User: The target is a PLAT domain-containing protein from Crocinitomicaceae: MNKSLLFTLLAVALFFTSCNKCDPTNSHGGEIIEDAIVKVIGYQAGENYITDQSNYDKLIEVSFDGGLNYSPVNFSKYAVFSLTTTASCSSGYDRNITLNKSDSTIIYNISITECETCKNNSTINNWVLTESIPSYYDEVIYEVDRN

The starting design is a minibinder of 79 residues: QGRFPSDKDVNELRQVIKKAHPEASNRAEVVLEQFLVASKDAREAVDMKTPDEVEAMTPEEFEAWLDEMEARIEAAQAQ

Folding the sequences together gives this model.
Amino acid sequence: MNKSLLFTLLAVALFFTSCNKCDPTNSHGGEIIEDAIVKVIGYQAGENYITDQSNYDKLIEVSFDGGLNYSPVNFSKYAVFSLTTTASCSSGYDRNITLNKSDSTIIYNISITECETCKNNSTINNWVLTESIPSYYDEVIYEVDRN
Amino acid sequence: QGRFPSDKDVNELRQVIKKAHPEASNRAEVVLEQFLVASKDAREAVDMKTPDEVEAMTPEEFEAWLDEMEARIEAAQAQ
């Protein structure tokens, strides 16, 4: 009797835990420069790691003042990353770039929190700015986690 | 297998795709993200490949698999 009720309560609690992920936020962590807004034209969706401005027909600019003023990215100081995600229209994005010294890798992780059931999806490229990363780190690993 | 893959499985698959099929990896990322948010019916209709299977594919087989995923997702959305 009590064991069956306990199992039922545990199952209900697990459902509530899944449903209670309804406070989506956006954050930038690790190597990401939190207040930088990156504007990009001409790059493909997907996964990008950009350390120079090598193409004439592409534009990469940054604003540090909430999108009021943009200037070209100085690639002697900065690098730019993207990771394309598709999620429901009410999603929050926690973006983090970390360095793994033992593997010589850069990890761009995005944790997506979906709060509302929405038939519409949003596809965004998640462009972010970092300071230039030493050449010792020669591989980027892209990760997406969904809640 | 018709199971919905874990985040760990999907992240492993991204790494394999980037190494094994670099010319298609950006397209693959877009298609994979669309699959992950697709309806249960669409996801169950797709023959989801393992990292080992993807690594073993020729470029032509890989592109055909991406085409199939897109077609299944599109068909499910039309219903």
């Amino acid at each position: 009797m009590n064991k069956s009720l306990l199992f039922t309560l545990l199952a209900v609690a697990l459902f509530f835990t899944s449903c209670n992920k309804c406070d989506p936020t956006n954050s930038h962590g690790g190597e990401i420069i939190e207040d930088a807004i990156v504007k990009v034209i001409g790059y493909q969706a997907g996964e990008n790691y950009i350390t120079d401005q090598s193409n004439y027909d592409k534009l990469i600019e940054v604003s540090f003042d909430g999108g009021l003023n943009y200037s070209p990215v100085n690639f002697s100081k900065y690098a730019v990353f993207s990771l394309t995600t598709t999620a429901s229209c009410s999603s929050g994005y926690d973006r983090n770039i970390t360095l793994n010294k033992s593997d010589s890798t850069i990890i761009y992780n995005i944790s997506i929190t979906e709060c509302e059931t929405c038939k519409n999806n949003s596809t965004i490229n998640n462009w972010v700015l970092t300071e230039s990363i030493p050449s010792y780190y020669d591989e980027v690993i892209y990760e997406v986690d969904r809640n | 297998q018709g199971r919905f893959p874990s985040d760990k499985d999907v992240n492993e698959l991204r790494q394999v795709i980037k190494k094994a099929h670099p010319e298609a990896s950006n397209r693959a990322e877009v298609v994979l993200e669309q699959f992950l948010v697709a309806s249960k019916d669409a996801r169950e209709a797709v023959d989801m490949k393992t990292p080992d299977e993807v690594e073993a594919m020729t470029p032509e087989e890989f592109e055909a698999w991406l085409d199939e995923m897109e077609a299944r997702i599109e068909a499910a959305q039309a219903q």

What is the site like?

Expert: It consists mostly of beta strands, including the target's Glu47 and Asn48, most of Leu83 to Ala87, Asn121, Thr123, and Ile141 to Arg146. Loops contribute Ala45, Gly46, Thr84 and Glu114. All structures and outcomes here are computed predictions, with no binding measurements behind them. Each trial is compared with the baseline, meaning the best design so far. Initially that is the starting design, which has no reliable predicted position on the target.

User: What happens with aspartate in place of Asn11 and valine in place of Gln15, in the binder's first helix?

Expert: The pair is predicted to bind worse. One change adds a negative charge and the other a branched hydrophobic group, but their effects cannot be separated. Neither design docks convincingly, so contacts offer no explanation.

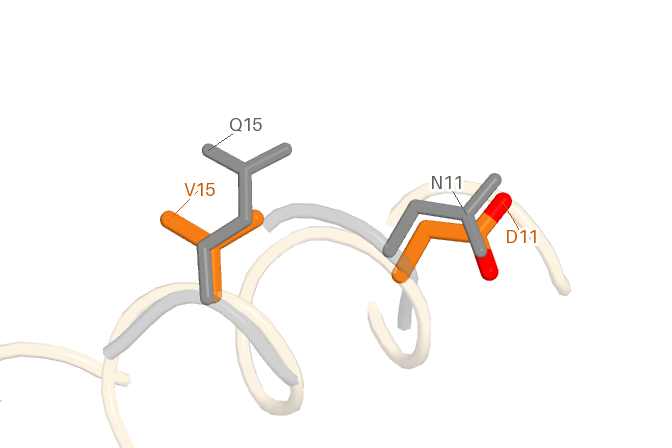
Aspartate in place of Asn11 and valine in place of Gln15, with the old binder overlaid on the new pose, old side chains gray and new ones orange; target residues, otherwise blue, are too distant to appear. Only one of the repeated predictions is pictured each time, with dashes for its possible hydrogen bonds; only those that persist from model to model count as bonds in the text.

User: And tryptophan in place of Glu33, in the second helix?

Expert: That is expected to reduce affinity. A bulky aromatic ring replaces a flexible acid, and the binder's placement stays uncertain. The starting design remains the baseline.

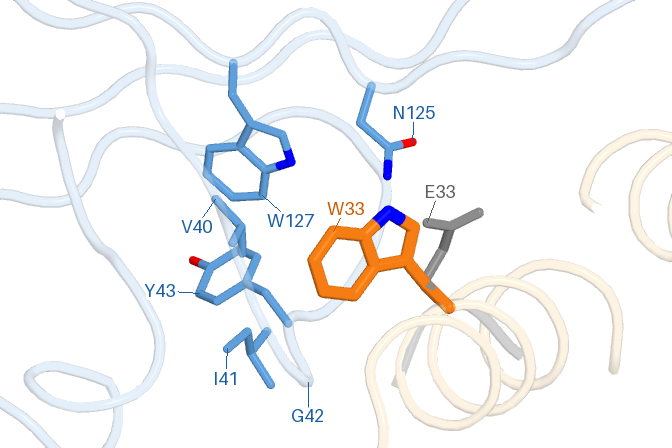
Tryptophan in place of Glu33, with the old binder overlaid on the new pose, near target residues including Tyr43, Asn125 and Trp127.

User: What about lysine in place of Glu33?

Expert: It too is predicted to bind worse. Reversing the charge here does not settle the binder onto the target, and there are no dependable contacts to interpret.

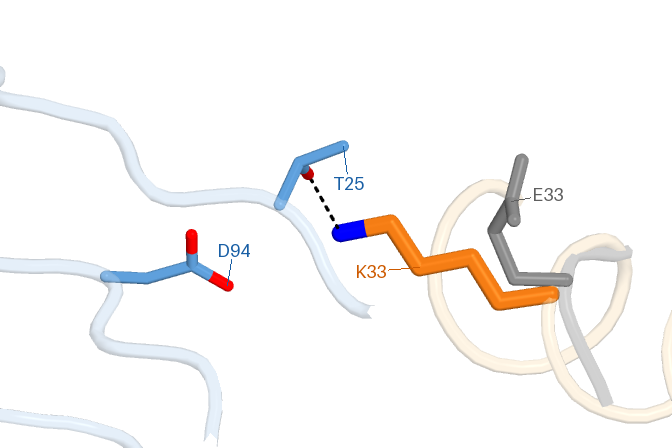
Lysine in place of Glu33, with the old binder overlaid on the new pose, near target Thr25 and Asp94.

User: How does serine in place of the binder's Asn26 fare?

Expert: Reduced affinity is expected. This second-helix position stays polar but loses some reach. With both poses uncertain, the result cannot be traced to a particular interaction.

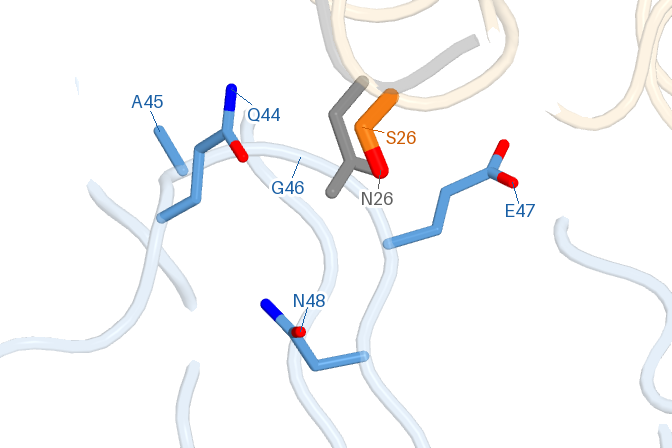
Serine in place of Asn26, beside target residues Gln44 to Asn48.

User: What does tyrosine in place of Glu29 do?

Expert: The variant is predicted to bind worse. It trades a negative charge on the second helix for a large aromatic side chain, and still finds no well-defined position on the target.

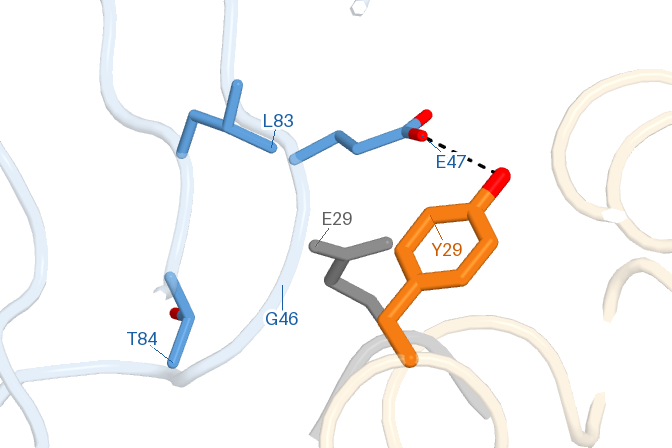
Tyrosine in place of Glu29, with target Gly46, Glu47, Leu83 and Thr84.

User: And methionine in place of the binder's Asn26?

Expert: This change is expected to reduce affinity. Neither small, polar serine nor long, hydrophobic methionine improves on the amide, though the poses are too doubtful to show why. None of the changes so far is carried forward.

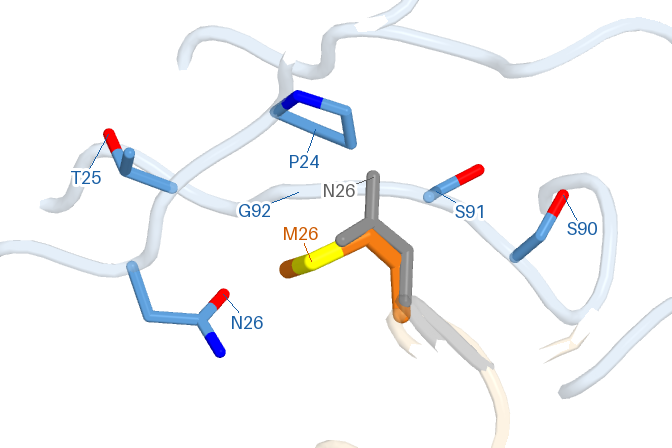
Methionine in place of binder Asn26, with the old binder overlaid on the new pose, near the target's Pro24 to Asn26 and Ser90 to Gly92.

User: What about arginine in place of Gln15 together with arginine in place of Lys40?

Expert: This design is predicted to bind better, and it becomes the baseline. It also has a pose reliable enough to read. On the first helix, Arg15 rests against the target's Ile141, while on the second, Arg40 forms a salt bridge with the target's Glu114. Arginine suits both jobs, having a long stem that can cover a hydrophobic neighbor and a positive tip that can pair with an acid. Because the changes come together, neither can take the credit alone.

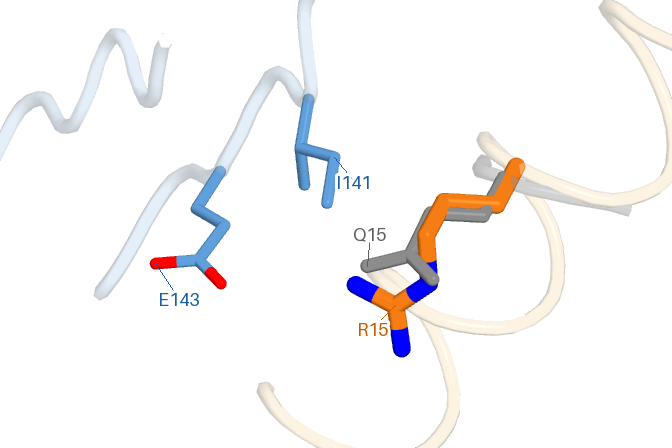
Arginine in place of Gln15, with target Ile141 and Glu143.

User: On that baseline, what does threonine in place of Glu33 do?

Expert: It is expected to enhance affinity, and is kept along with both arginines. Glu33 lies against the target's Thr85, hydrogen bonds to the backbone of Thr86 and forms a salt bridge with Arg146. Thr33 gives up the salt bridge but keeps the other interactions and adds packing against Thr86. Elsewhere, binder Asn26 gains a hydrogen bond to target Asn48, and binder Arg14 loses contact with target Val144.

A compact polar side chain may fit this strand better than a long one. That would agree with the tryptophan and lysine results, although those come from a different baseline.

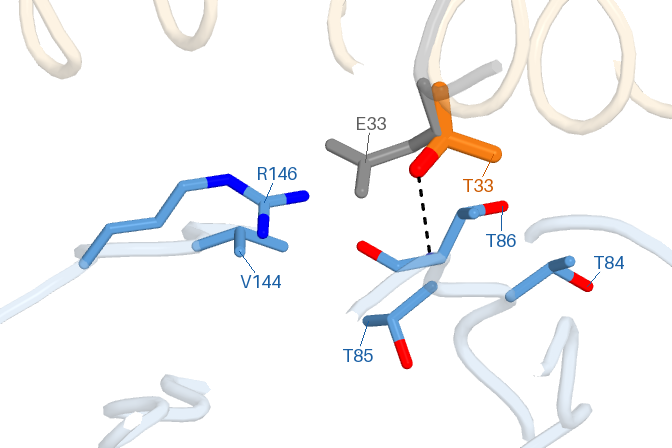
Threonine in place of Glu33, with target Thr84, Thr85, Thr86, Val144 and Arg146.

User: What happens with asparagine in place of Asp7, in the first helix?

Expert: It is predicted to bind far worse. Asp7 touches the target's Asp145, despite their like charges, and hydrogen bonds to the backbone of Arg146. Asparagine keeps both contacts and removes the repulsion, so the local contacts do not explain the loss. Farther away, binder Arg14 trades its packing on target Glu47 and Tyr142 for Val144, and binder Asn26 loses its bond to target Asn48. The charge may therefore influence how the whole binder sits.

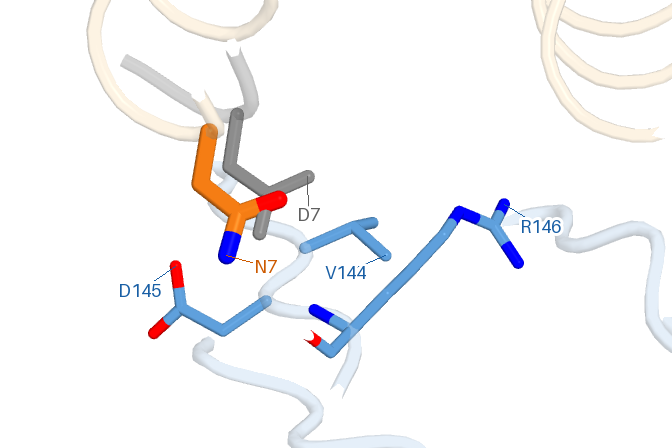
Asparagine in place of Asp7, with target Val144, Asp145 and Arg146.

User: And tyrosine in place of Asp7?

Expert: A large reduction in affinity is expected. The binder no longer has a dependable pose. The ring may be too bulky for the spot where aspartate reaches the target's backbone, though asparagine shows that size is not the only issue.

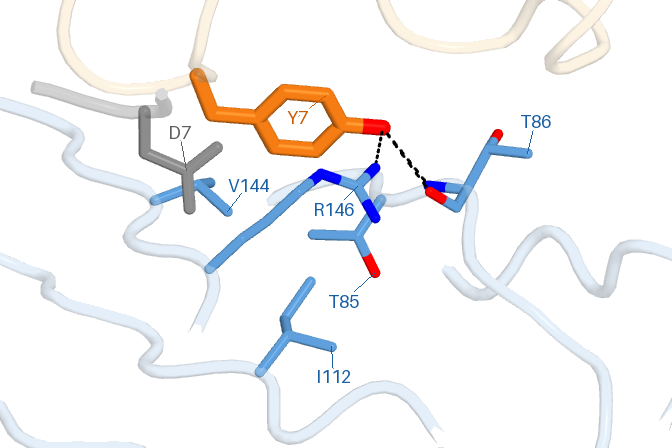
Tyrosine in place of Asp7, with the old binder overlaid on the new pose, near target Thr85, Thr86, Ile112, Val144 and Arg146.

User: How about valine in place of Asn11?

Expert: That variant is predicted to bind much worse. In the baseline, Asn11 sits against the target's Glu143 and hydrogen bonds to the backbone of Val144. Valine's side chain cannot make such a bond, which may be why the docking becomes uncertain.

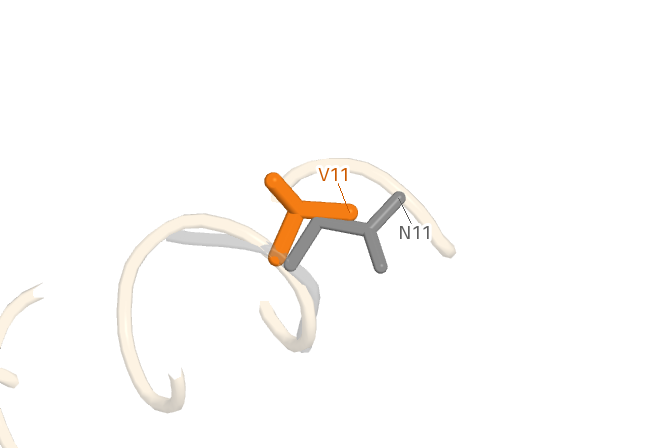
Valine in place of Asn11, with the old binder overlaid on the new pose and no target residue near enough to draw.

User: What does glutamate in place of Arg15 do?

Expert: It is expected to reduce affinity sharply, and the binder loses its defined placement. Glutamate offers less side chain to lay across the target's Ile141 and brings negative charge toward a strand that already carries Glu143. Either could contribute.

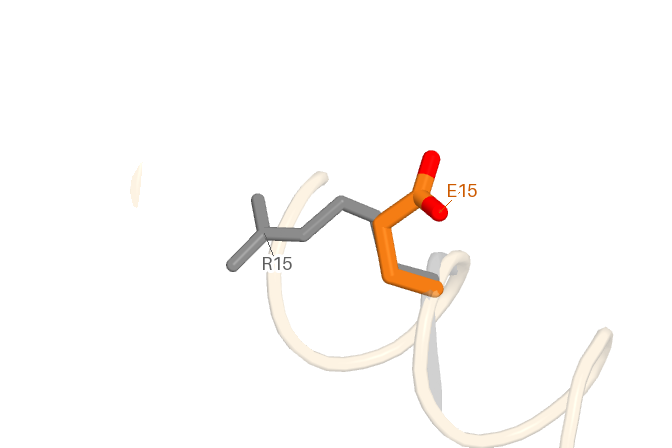
Glutamate in place of Arg15, with the old binder overlaid on the new pose and no target residue within drawing distance.

User: What about asparagine in place of Val30 with serine in place of Gln34, both in the second helix?

Expert: The combination is predicted to bind far worse. In the baseline, Val30 packs against the target's Thr84 and Gln34 hydrogen bonds to its Thr123. Asparagine makes the first position polar, and serine may be too short to reach from the second. The new pose is unreliable, and this trial cannot divide the blame.

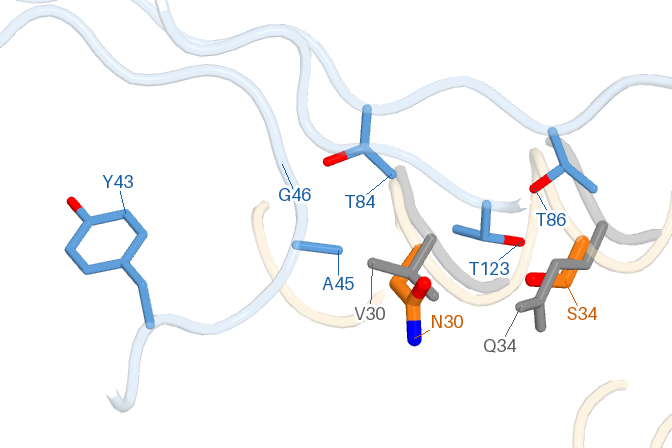
Asparagine in place of Val30 and serine in place of Gln34, with target residues including Thr84, Thr86 and Thr123.

User: And lysine in place of Val30, on its own?

Expert: Greatly reduced affinity is expected, with no trustworthy pose. A long, charged side chain is plausibly a poor substitute for a small hydrophobic one against the target's Thr84.

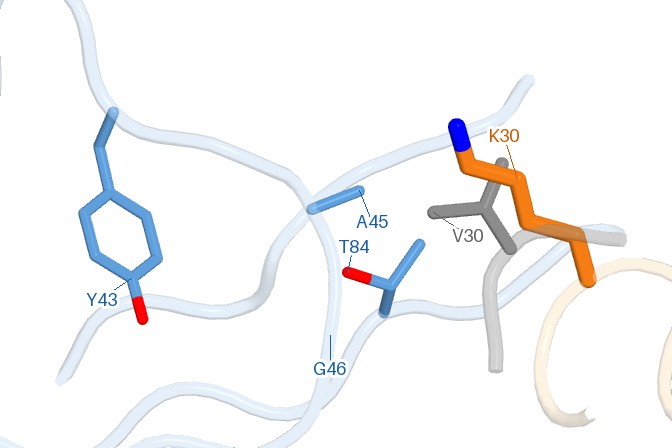
Lysine in place of Val30, with target Tyr43, Ala45, Gly46 and Thr84.

User: How does valine in place of Gln34 fare?

Expert: It is predicted to bind much worse, and its placement is unresolved. Valine has neither the length nor the polar tip that lets glutamine bond to the target's Thr123. Since this change comes alone, it suggests that Gln34 matters in its own right.

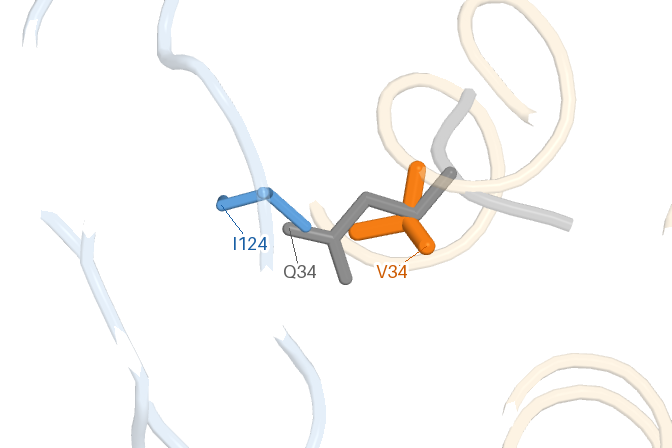
Valine in place of Gln34, with the old binder overlaid on the new pose, near target Ile124.

User: What happens with tryptophan in place of Val30 and tyrosine in place of Asp41?

Expert: Together they are expected to reduce affinity greatly. Asp41, farther along the second helix, hydrogen bonds to the target's Asn121 in the baseline. Large rings could disrupt that bond or crowd the target's Thr84, but with paired changes and no credible pose, the cause stays open.

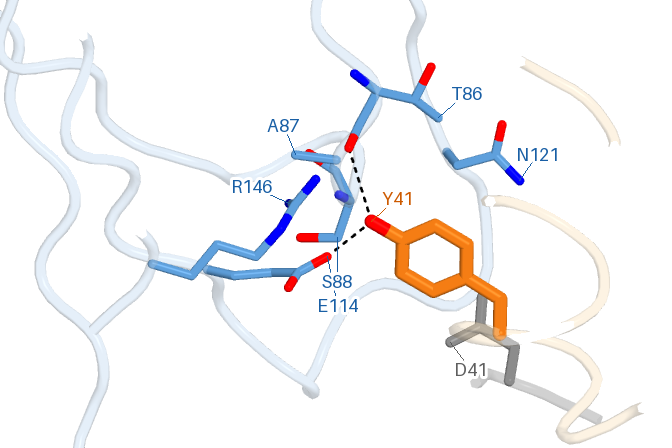
Tyrosine in place of Asp41, with target residues including Thr86, Glu114, Asn121 and Arg146.

User: And leucine in place of Asp7 with isoleucine in place of Val30?

Expert: This design is predicted to bind far worse, and it does not dock consistently. Isoleucine is only a little larger than valine, whereas leucine removes aspartate's polarity entirely. The other trials at position 7 make leucine a reasonable suspect, without clearing isoleucine.

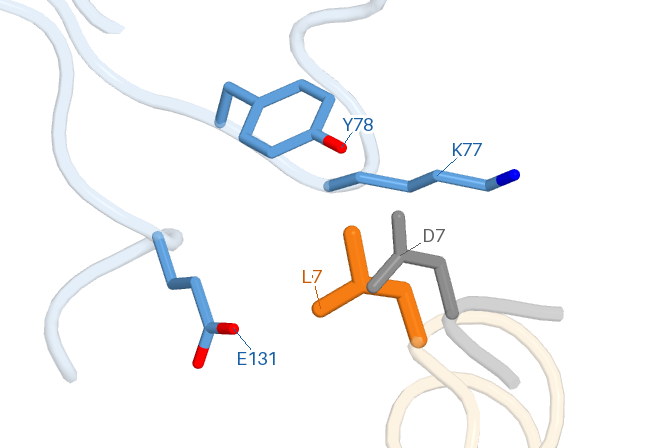
Leucine in place of Asp7, with the old binder overlaid on the new pose, near target Lys77, Tyr78 and Glu131.

User: What does alanine in place of Glu29 do?

Expert: It is predicted to bind far better, and becomes the baseline. Glu29 presses against the target's Gly46 and Glu47, putting negative charges close together. Alanine only grazes those residues, so relief of that repulsion probably outweighs the lost packing. Tyrosine also removes the charge yet fares worse on the starting design, so small size may matter too, though the baselines differ.

At a distance, binder Asp7 gains packing against target Val144 and Arg146, forms a salt bridge with Arg146, and no longer sits close to the charge of Asp145.

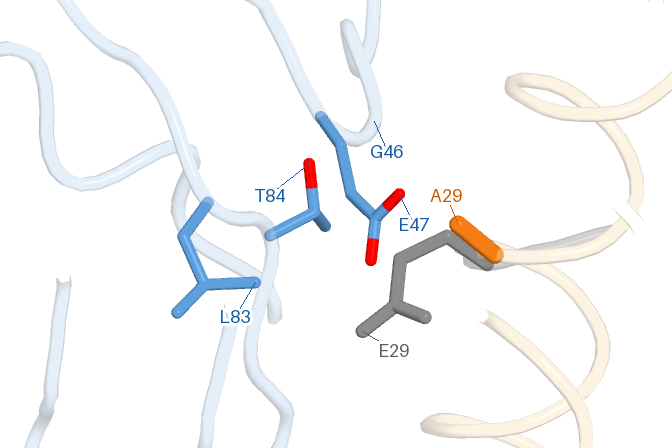
Alanine in place of Glu29, with target Gly46, Glu47, Leu83 and Thr84.

User: Which design is best overall?

Expert: It has arginine in place of both Gln15 and Lys40, threonine in place of Glu33 and alanine in place of Glu29. It is predicted to bind far better than the start, with a confidently modelled interface.

Its sequence is: QGRFPSDKDVNELRRVIKKAHPEASNRAAVVLTQFLVASRDAREAVDMKTPDEVEAMTPEEFEAWLDEMEARIEAAQAQ

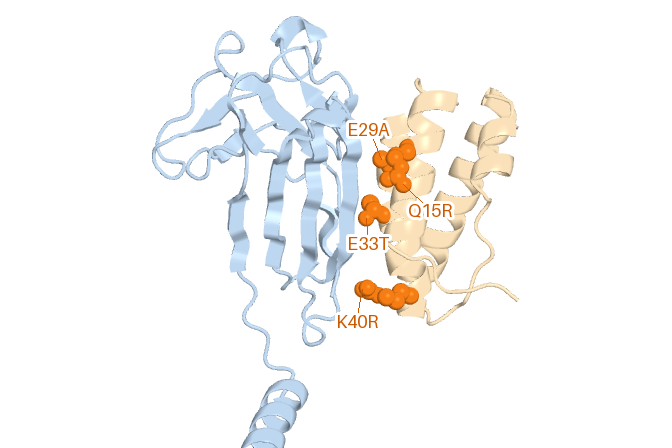
The whole final complex, with the target pale blue, the binder pale orange and side chains that differ from the start as orange spheres.

User: So what does this target want from a binder?

Expert: The predictions favor polar side chains that reach the backbone of the target's strands. From the binder's first helix, Asp7, Asn11 and Arg14 bond to the backbone of Arg146, Val144 and Tyr142, respectively, while the long Arg15 covers target Ile141. Complementary charges accompany these bonds: binder Asp7 pairs with target Arg146, and binder Arg14 and Lys18 with target Glu47.

On the second helix, they favor Asn26 for the backbone of target Glu47, a small neutral residue at 29, and compact, hydrophobic Val30 against target Thr84. Binder Thr33 bonds to the backbone of target Thr86, and Val37 packs against that same residue. The binder's Gln34, Arg40 and Asp41 meet the target's Thr123, Glu114 and Asn121, respectively. The roles of Arg14, Lys18 and Val37 rest on modelled contacts alone, since no trial changes them.

The predictions disfavor glutamate at binder positions 15 and 29, long or bulky residues at 30 and 33, valine at 11 or 34, and giving up the acid at 7, even for a similarly shaped amide.